Client: What is the target, and where does the binder sit?

Consultant: It is BetI, an HTH-type transcriptional regulator from Palleronia. The minibinder lies against a helical surface rich in arginines, with leucine, isoleucine and glycine among them. All structures and binding effects here are computed estimates, untested by experiment.

Client: The target sequence is: MPKLGMQPIRRQALVNAAIAQVGVHGMDVTVAQIAKQAGVSTALAHHYFAGKADMFDHAMRHILREYGAAVRRELAGGGDRVQAIVAASFAPENFRSDIVAAWLTFYVQAHKSDTAARLLRIYQGRTRSNLRLGLRERGHPDPAGMAETLAALIDGVYLRAALSGRADPDAAIAQVMEVMR

The starting binder, our initial parent sequence, is: MKEKIKELALELSSPHLKVDPEIRKLFEKRAEEYLNKVKGKSIEEAAEDLALIGYKVIDEVEKRR

A model of the two together, with the target as the first chain:
Amino acid sequence: MPKLGMQPIRRQALVNAAIAQVGVHGMDVTVAQIAKQAGVSTALAHHYFAGKADMFDHAMRHILREYGAAVRRELAGGGDRVQAIVAASFAPENFRSDIVAAWLTFYVQAHKSDTAARLLRIYQGRTRSNLRLGLRERGHPDPAGMAETLAALIDGVYLRAALSGRADPDAAIAQVMEVMR
Amino acid sequence: MKEKIKELALELSSPHLKVDPEIRKLFEKRAEEYLNKVKGKSIEEAAEDLALIGYKVIDEVEKRR
Repeated sequence: MPKLGMQPIRRQALVNAAIAQVGVHGMDVTVAQIAKQAGVSTALAHHYFAGKADMFDHAMRHILREYGAAVRRELAGGGDRVQAIVAASFAPENFRSDIVAAWLTFYVQAHKSDTAARLLRIYQGRTRSNLRLGLRERGHPDPAGMAETLAALIDGVYLRAALSGRADPDAAIAQVMEVMR
Repeated sequence: MKEKIKELALELSSPHLKVDPEIRKLFEKRAEEYLNKVKGKSIEEAAEDLALIGYKVIDEVEKRR
């Protein structure tokens, strides 16, 4: 019987579950744990994805798309570009304990997987390009250097949030923007 | 097909592609060359390749300035 109308919902549930379970278990997560979280059988999970690595790649793509959406929303406000990128980096829908914890695993995966490395380069390229442009617009004397500093600080805030299990968007934005004073 | 790939690439793209005419023109040339040759890639993978092409174009143009 036609389950085709439910397949996109189940596939997305598996992607969302992968993000949540990776945040808890890192690379020790199993397809069975992800499937259980998504409310589907392990056999059905294998129908949608070639395995755990394939699920991680799709989870990382999802996070990149959500980050891109946050960037577009903040830039649409028309204000300072540096502040918009910092705010987008810590948008509440993307700066949650489960997302932040998953980033730890994705950094490890990036040195083991060509796909993960490519996706990380896309994230970094977008963040750095926006920061350089915004710093140039502000007249900063070293836009490329400060963009690297801000990007590293954003990454550091994510790492510390993952280790503490706490993600506070307003505090994170304030901390990063402090270096612009 | 090419339209969908470009649409997804915009979700990943740099703002330089929109605000810098020299970068935009070179990117559009390189993107069309890529799309005419691309084989065996999903729409998502091709969009990711275009995003990376965009960042390379940005670096090339900014080094000349």

Binder Pro15 rests on target Asn130 and Leu133, and His16 on target Ser129 and Leu133. Is the predicted effect of Pro15Thr + His16Asp on affinity positive, negative, or null?

Consultant: Essentially null, so the parent sequence stays. Both new residues in helix 2 only graze the target, suggesting that the original packing there contributes little.

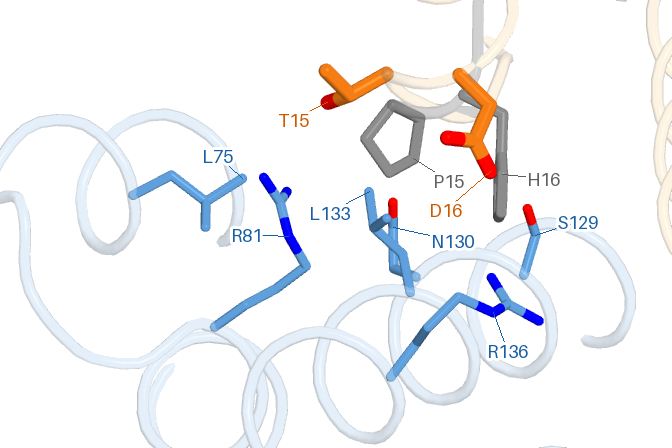
Pro15Thr + His16Asp, with old side chains gray, new ones orange, and target residues including Ser129, Asn130 and Leu133 blue. The close-ups each come from a single predicted structure, whose polar contacts are dashed; the text goes by what most predictions agree on, which may be fewer bonds.

Client: Binder Glu45, in helix 4, just brushes target Arg61 and Arg118. True or false: Glu45Asp is predicted to weaken binding.

Consultant: True, so it is dropped. Asp45 forms salt bridges with both arginines, which leaves the loss unexplained by the contacts.

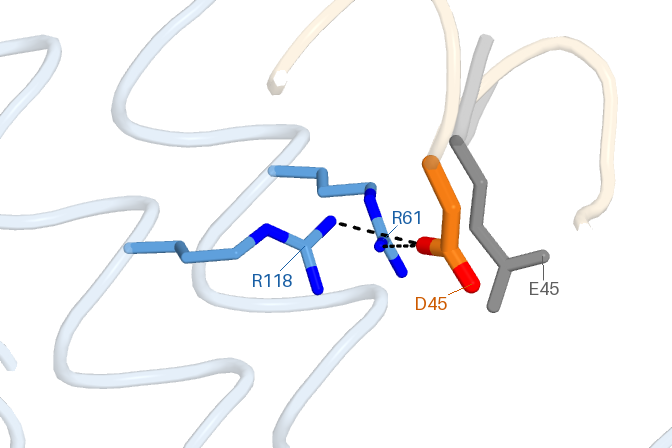
Glu45Asp beside target Arg61 and Arg118.

Client: Would His16Arg + Glu45Arg, replacing the histidine on target Ser129 and Leu133 and that loosely engaged glutamate, be expected to raise or lower binding?

Consultant: Raise it, most likely, and this candidate becomes the parent sequence. Arg16 lies against target Leu133, while Arg45 pairs with target Asp114 and leans on Arg118. These contacts may outweigh repulsion from target Arg136 and Arg118, but neither edit can be credited alone.

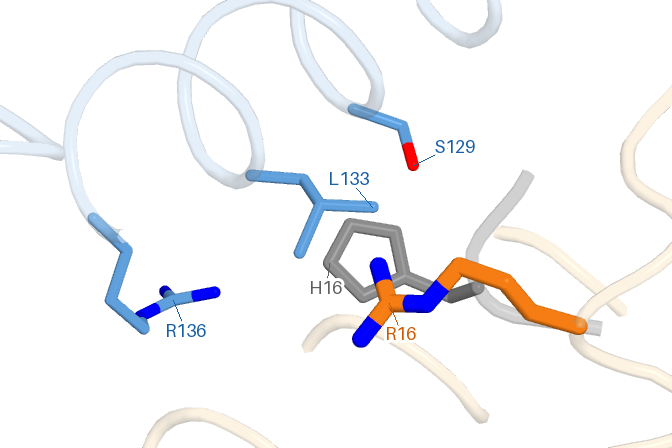
His16Arg with target Ser129, Leu133 and Arg136.

Client: Binder Lys18 has no lasting contact, Arg45 pairs with target Asp114, and Tyr55, in helix 4, covers target Gly125, Arg126 and Ser129. What is the predicted effect of Lys18Glu + Arg45Asp + Tyr55Phe on affinity?

Consultant: Negative, so the parent sequence stands. Glu18 stays unengaged and Asp45 bridges target Arg61 and Arg118. Phe55 reaches target Ile122 but lacks tyrosine's hydrogen bond to the Arg126 backbone. That may matter, though the edits cannot be separated.

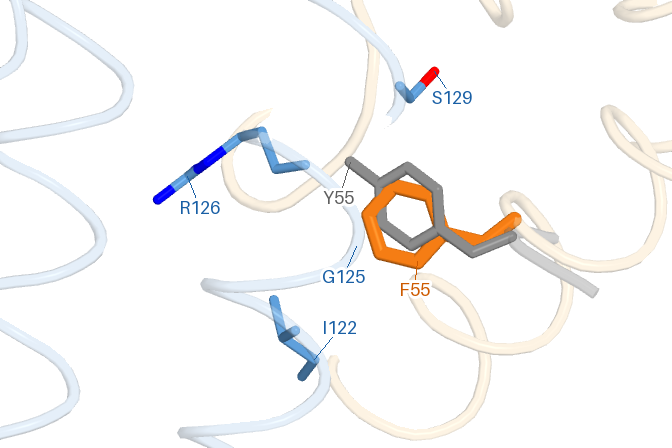
Tyr55Phe with target Ile122, Gly125, Arg126 and Ser129.

Client: Binder Ser14, in a loop, has no stable partner, while Arg45 and Tyr55 sit as before. True or false: Ser14Pro + Arg45Asp + Tyr55Leu weakens modelled binding.

Consultant: False, it is predicted to bind more strongly, and all three edits enter the parent sequence. Pro14 meets target Arg126, Asp45 bridges target Arg61 and Arg118, and Leu55 settles on target Gly125. Binder Arg16 also gains hydrogen bonds to target Ser129. Proline may stiffen the loop and leucine may fit neatly over the glycine, but their shares are unknown.

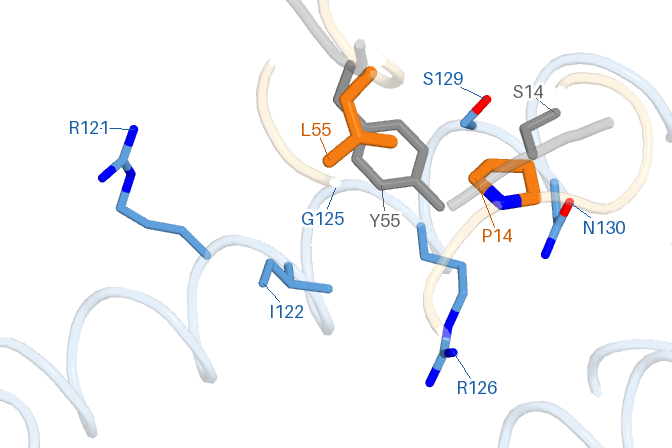
Tyr55Leu + Ser14Pro near target Ile122, Gly125 and Arg126.

Client: Binder Ser13 skims target Arg126, and Leu55 sits on target Gly125. Relative to the parent sequence, would Ser13Ala + Leu55Phe be expected to raise or lower binding?

Consultant: Lower it greatly, most likely, so it is discarded. Ala13 remains peripheral. Phe55 spreads onto target Ile122 and Arg126, while binder Ala51 loses contact with that isoleucine. The ring may crowd this patch.

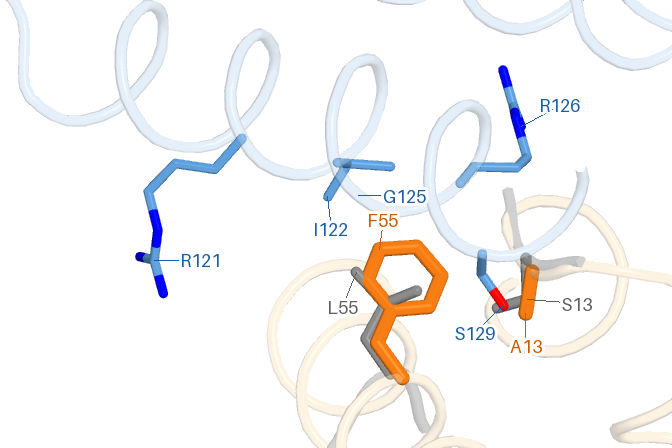
Leu55Phe + Ser13Ala near target Ile122, Gly125 and Arg126.

Client: Binder Glu48, in helix 4, bridges target Arg61 and Arg118 and lies against Leu119 and Ile122. Leu55 still covers target Gly125. Is the computed effect of Glu48Val + Leu55Tyr positive, negative, or null?

Consultant: Strongly negative, and neither edit is kept. Val48 touches target Arg118 and Ile122 but cannot form salt bridges. Tyr55 extends to target Ile122 and Arg126, and binder Pro14 loses that arginine. Lost charge pairing and added bulk could both contribute.

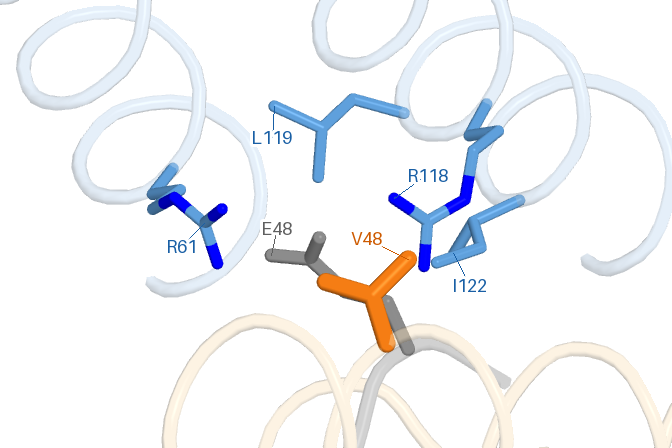
Glu48Val with target Arg61, Arg118, Leu119 and Ile122.

Client: Binder Ser13 grazes target Arg126, Glu48 holds its two arginines, and Glu62 pairs with target Arg136. True or false: Ser13Glu + Glu48Asn + Glu62Trp weakens predicted binding.

Consultant: True, by a wide margin, so the parent sequence remains. No reliable bound arrangement emerges, leaving the new contacts unknown. Removing two acidic partners of target arginines is a plausible cause.

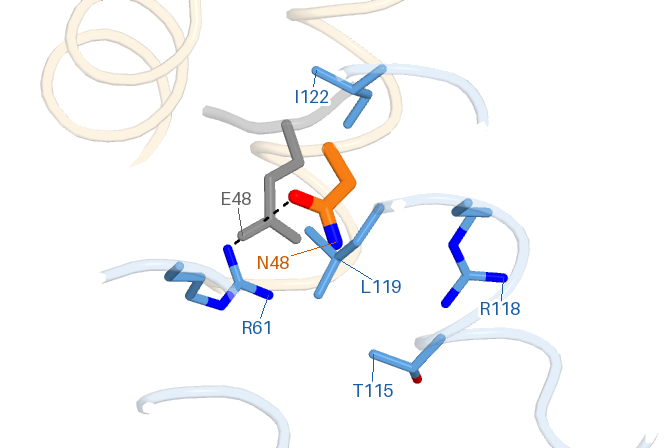
Glu48Asn near target Arg61, Arg118 and Ile122.

Client: Binder Glu44 leans on target Arg61, and Asp45 bridges target Arg61 and Arg118. Would Glu44Trp + Asp45Glu be expected to raise or lower binding?

Consultant: Neither; it would likely change little, and is not adopted. Trp44 spans target His58, Arg61 and Arg65, while Glu45 exchanges the salt bridges for a backbone hydrogen bond with target Arg118. Gains and losses may cancel.

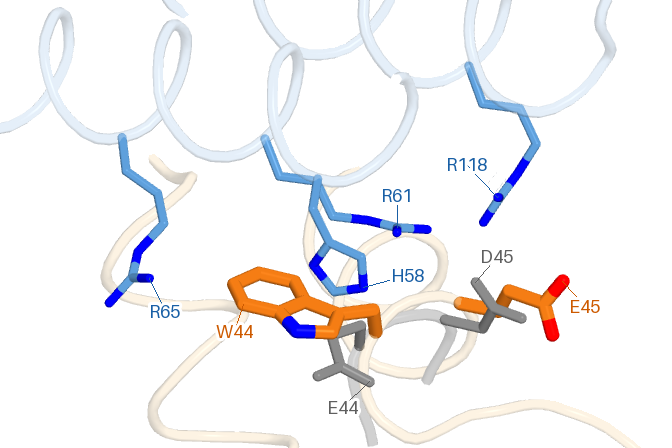
Glu44Trp + Asp45Glu with target His58, Arg61, Arg65 and Arg118.

Client: Binder Val19, in helix 2, makes no persistent target contact. Is the predicted effect of Val19Lys on affinity positive, negative, or null?

Consultant: Positive, and Lys19 joins the parent sequence. It has no regular target partner either, so contacts don't explain the gain. Lysine generally suits helices better than valine, which might help the binder's own fold.

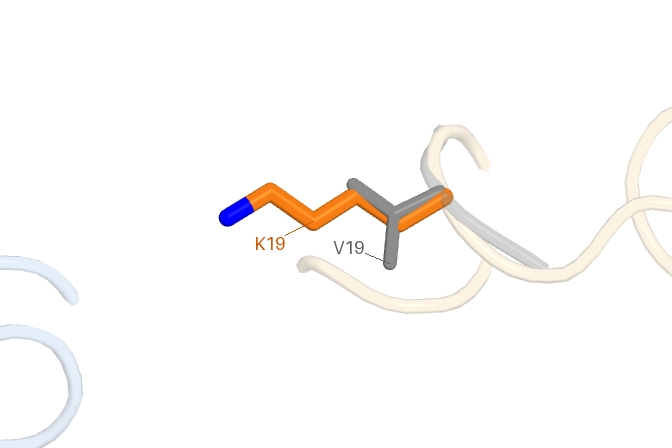
Val19Lys, with no target residue close enough to draw.

Client: Binder Asp49, in helix 4, only brushes target Arg118. True or false: Asp49Gln is expected to make a weaker binder.

Consultant: True, far weaker in the prediction, and it is set aside. The candidate cannot be placed on the target with confidence. So light a contact hardly explains this, though the negative charge may attract nearby arginines from a distance.

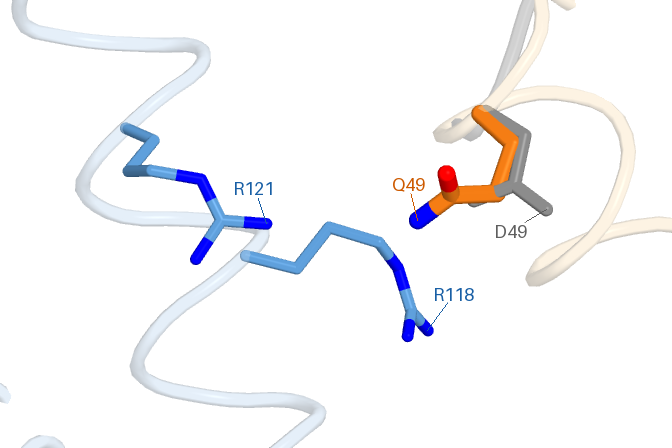
Asp49Gln overlaid on the parent sequence's pose, with target Arg118 and Arg121.

Client: Binder Ser13 skims target Arg72 and Arg126, Arg16 hydrogen-bonds to target Ser129, and Leu52, in helix 4, nestles among target Arg118, Arg121 and Ile122. Would Ser13Trp + Arg16His + Leu52Asp raise or lower predicted binding?

Consultant: Lower it sharply, most likely, so nothing carries forward. Trp13 hardly engages, His16 packs without those hydrogen bonds, and Asp52 trades leucine's packing for a salt bridge to target Arg121. That bridge may be poor compensation for either loss.

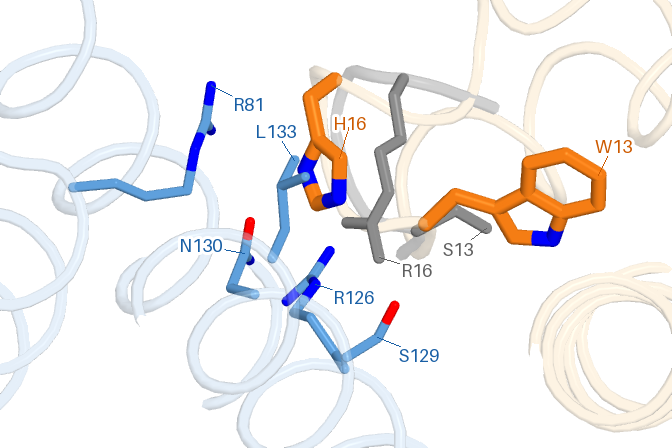
Arg16His + Ser13Trp near target Arg126, Ser129 and Leu133.

Client: What is the computed effect of Leu52Gln alone, replacing that same leucine against target Arg118, Arg121 and Ile122?

Consultant: Strongly negative, so leucine stays. No dependable binding position is found. The isoleucine and the arginines' hydrocarbon stems probably form a greasy patch that suits a polar amide poorly.

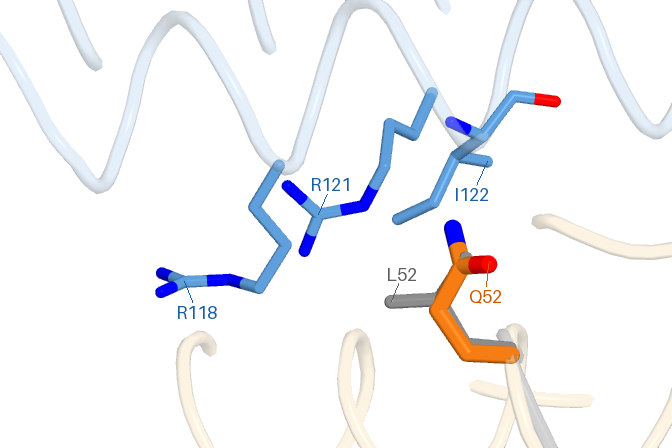
Leu52Gln overlaid on the parent sequence's pose, with target Arg118, Arg121 and Ile122.

Client: Binder Pro14 rests on target Arg126, Ala51 on target Ile122, and Leu52 in that patch. True or false: Pro14Glu + Ala51Glu + Leu52Pro weakens modelled binding.

Consultant: True, severely, and the candidate is dropped. Glu14 hydrogen-bonds to target Asn130 and Glu51 pairs with target Arg126, but Pro52 retains only target Ile122. Proline may also distort helix 4, although no edit is isolated here.

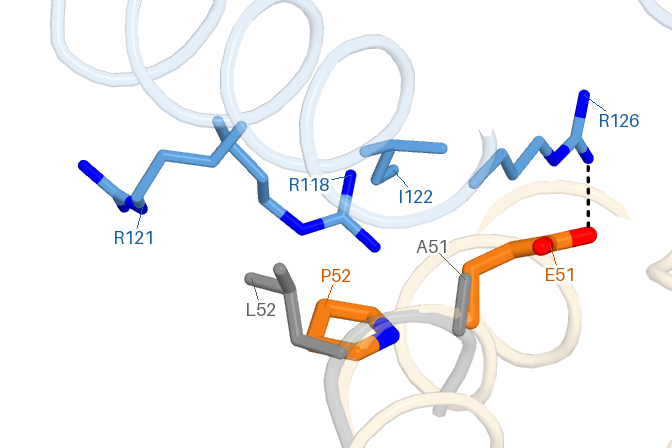
Leu52Pro + Ala51Glu with target Arg118, Arg121, Ile122 and Arg126.

Client: Binder Glu48 and Leu52 both contact target Arg118 and Ile122. Would Glu48Trp + Leu52Phe be expected to raise or lower binding?

Consultant: Lower it greatly, most likely, so the parent sequence holds. The binder sits differently, with Trp48 on target Arg121, Ile122 and Gly125, and Phe52 on target Arg126. The glutamate's salt bridges are gone, and the rings may not fit the original arrangement.

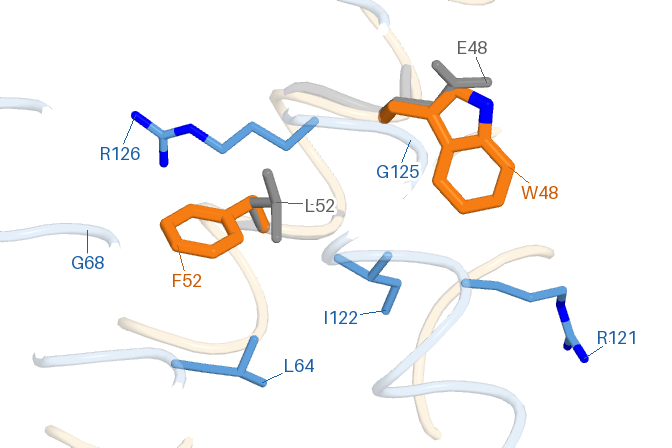
Glu48Trp + Leu52Phe, with the old binder overlaid on the new pose, near target Arg121, Ile122, Gly125 and Arg126.

Client: Binder Leu55 lies on target Gly125. Is the predicted effect of Leu55Phe alone positive, negative, or null?

Consultant: Strongly negative, so leucine is retained. Phe55 again adds target Ile122 and Arg126 while binder Ala51 loses its contact. This edit suffices for a large loss without Ser13Ala, which supports the idea of crowding.

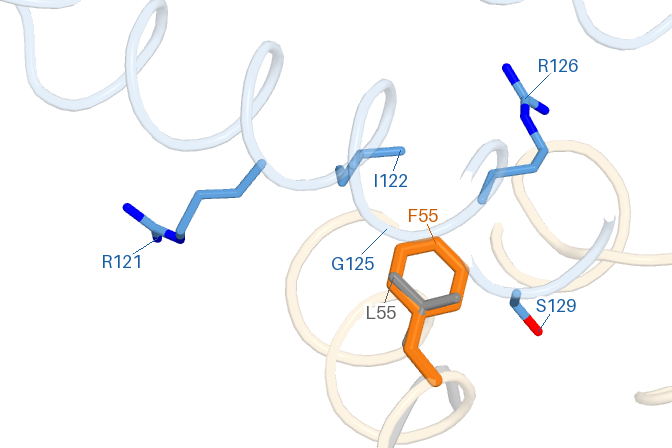
Leu55Phe near target Ile122, Gly125 and Arg126.

Client: Which design comes out best overall?

Consultant: The one carrying Ser14Pro + His16Arg + Val19Lys + Glu45Asp + Tyr55Leu. It is predicted to bind far better than the starting binder, with a confidently modelled interface.

Its sequence is: MKEKIKELALELSPPRLKKDPEIRKLFEKRAEEYLNKVKGKSIEDAAEDLALIGLKVIDEVEKRR

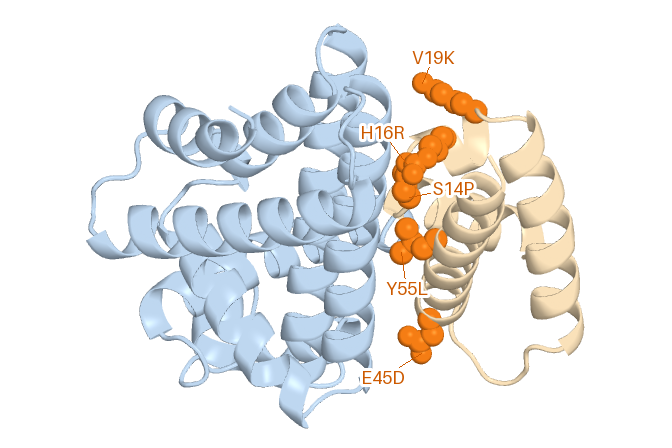
The whole final complex, with the target pale blue, the binder pale orange, and side chains differing from the start as orange spheres.

Client: What does this target want from a binder?

Consultant: The predictions favor a helix 4 with compact nonpolar side chains flanked by acids. Binder Ala51 and Leu52 cover target Ile122, and Leu55 covers target Gly125; single edits support both leucines. Acidic Asp49 is favored over glutamine. Glu48, pairing with target Arg61 and Arg118, and Glu62, pairing with target Arg136, look worth keeping, though that evidence comes from combined edits.

Elsewhere, the favored design places Pro14 on target Arg126, Arg16 on target Ser129 and Leu133, and Lys19 off the interface. The predictions discourage polar residues or proline at binder position 52, aromatic rings at 55, and removing the charge at 48 or 49. Extra salt bridges guarantee nothing: Asp45 makes them in the best design, yet lowers predicted binding when introduced alone.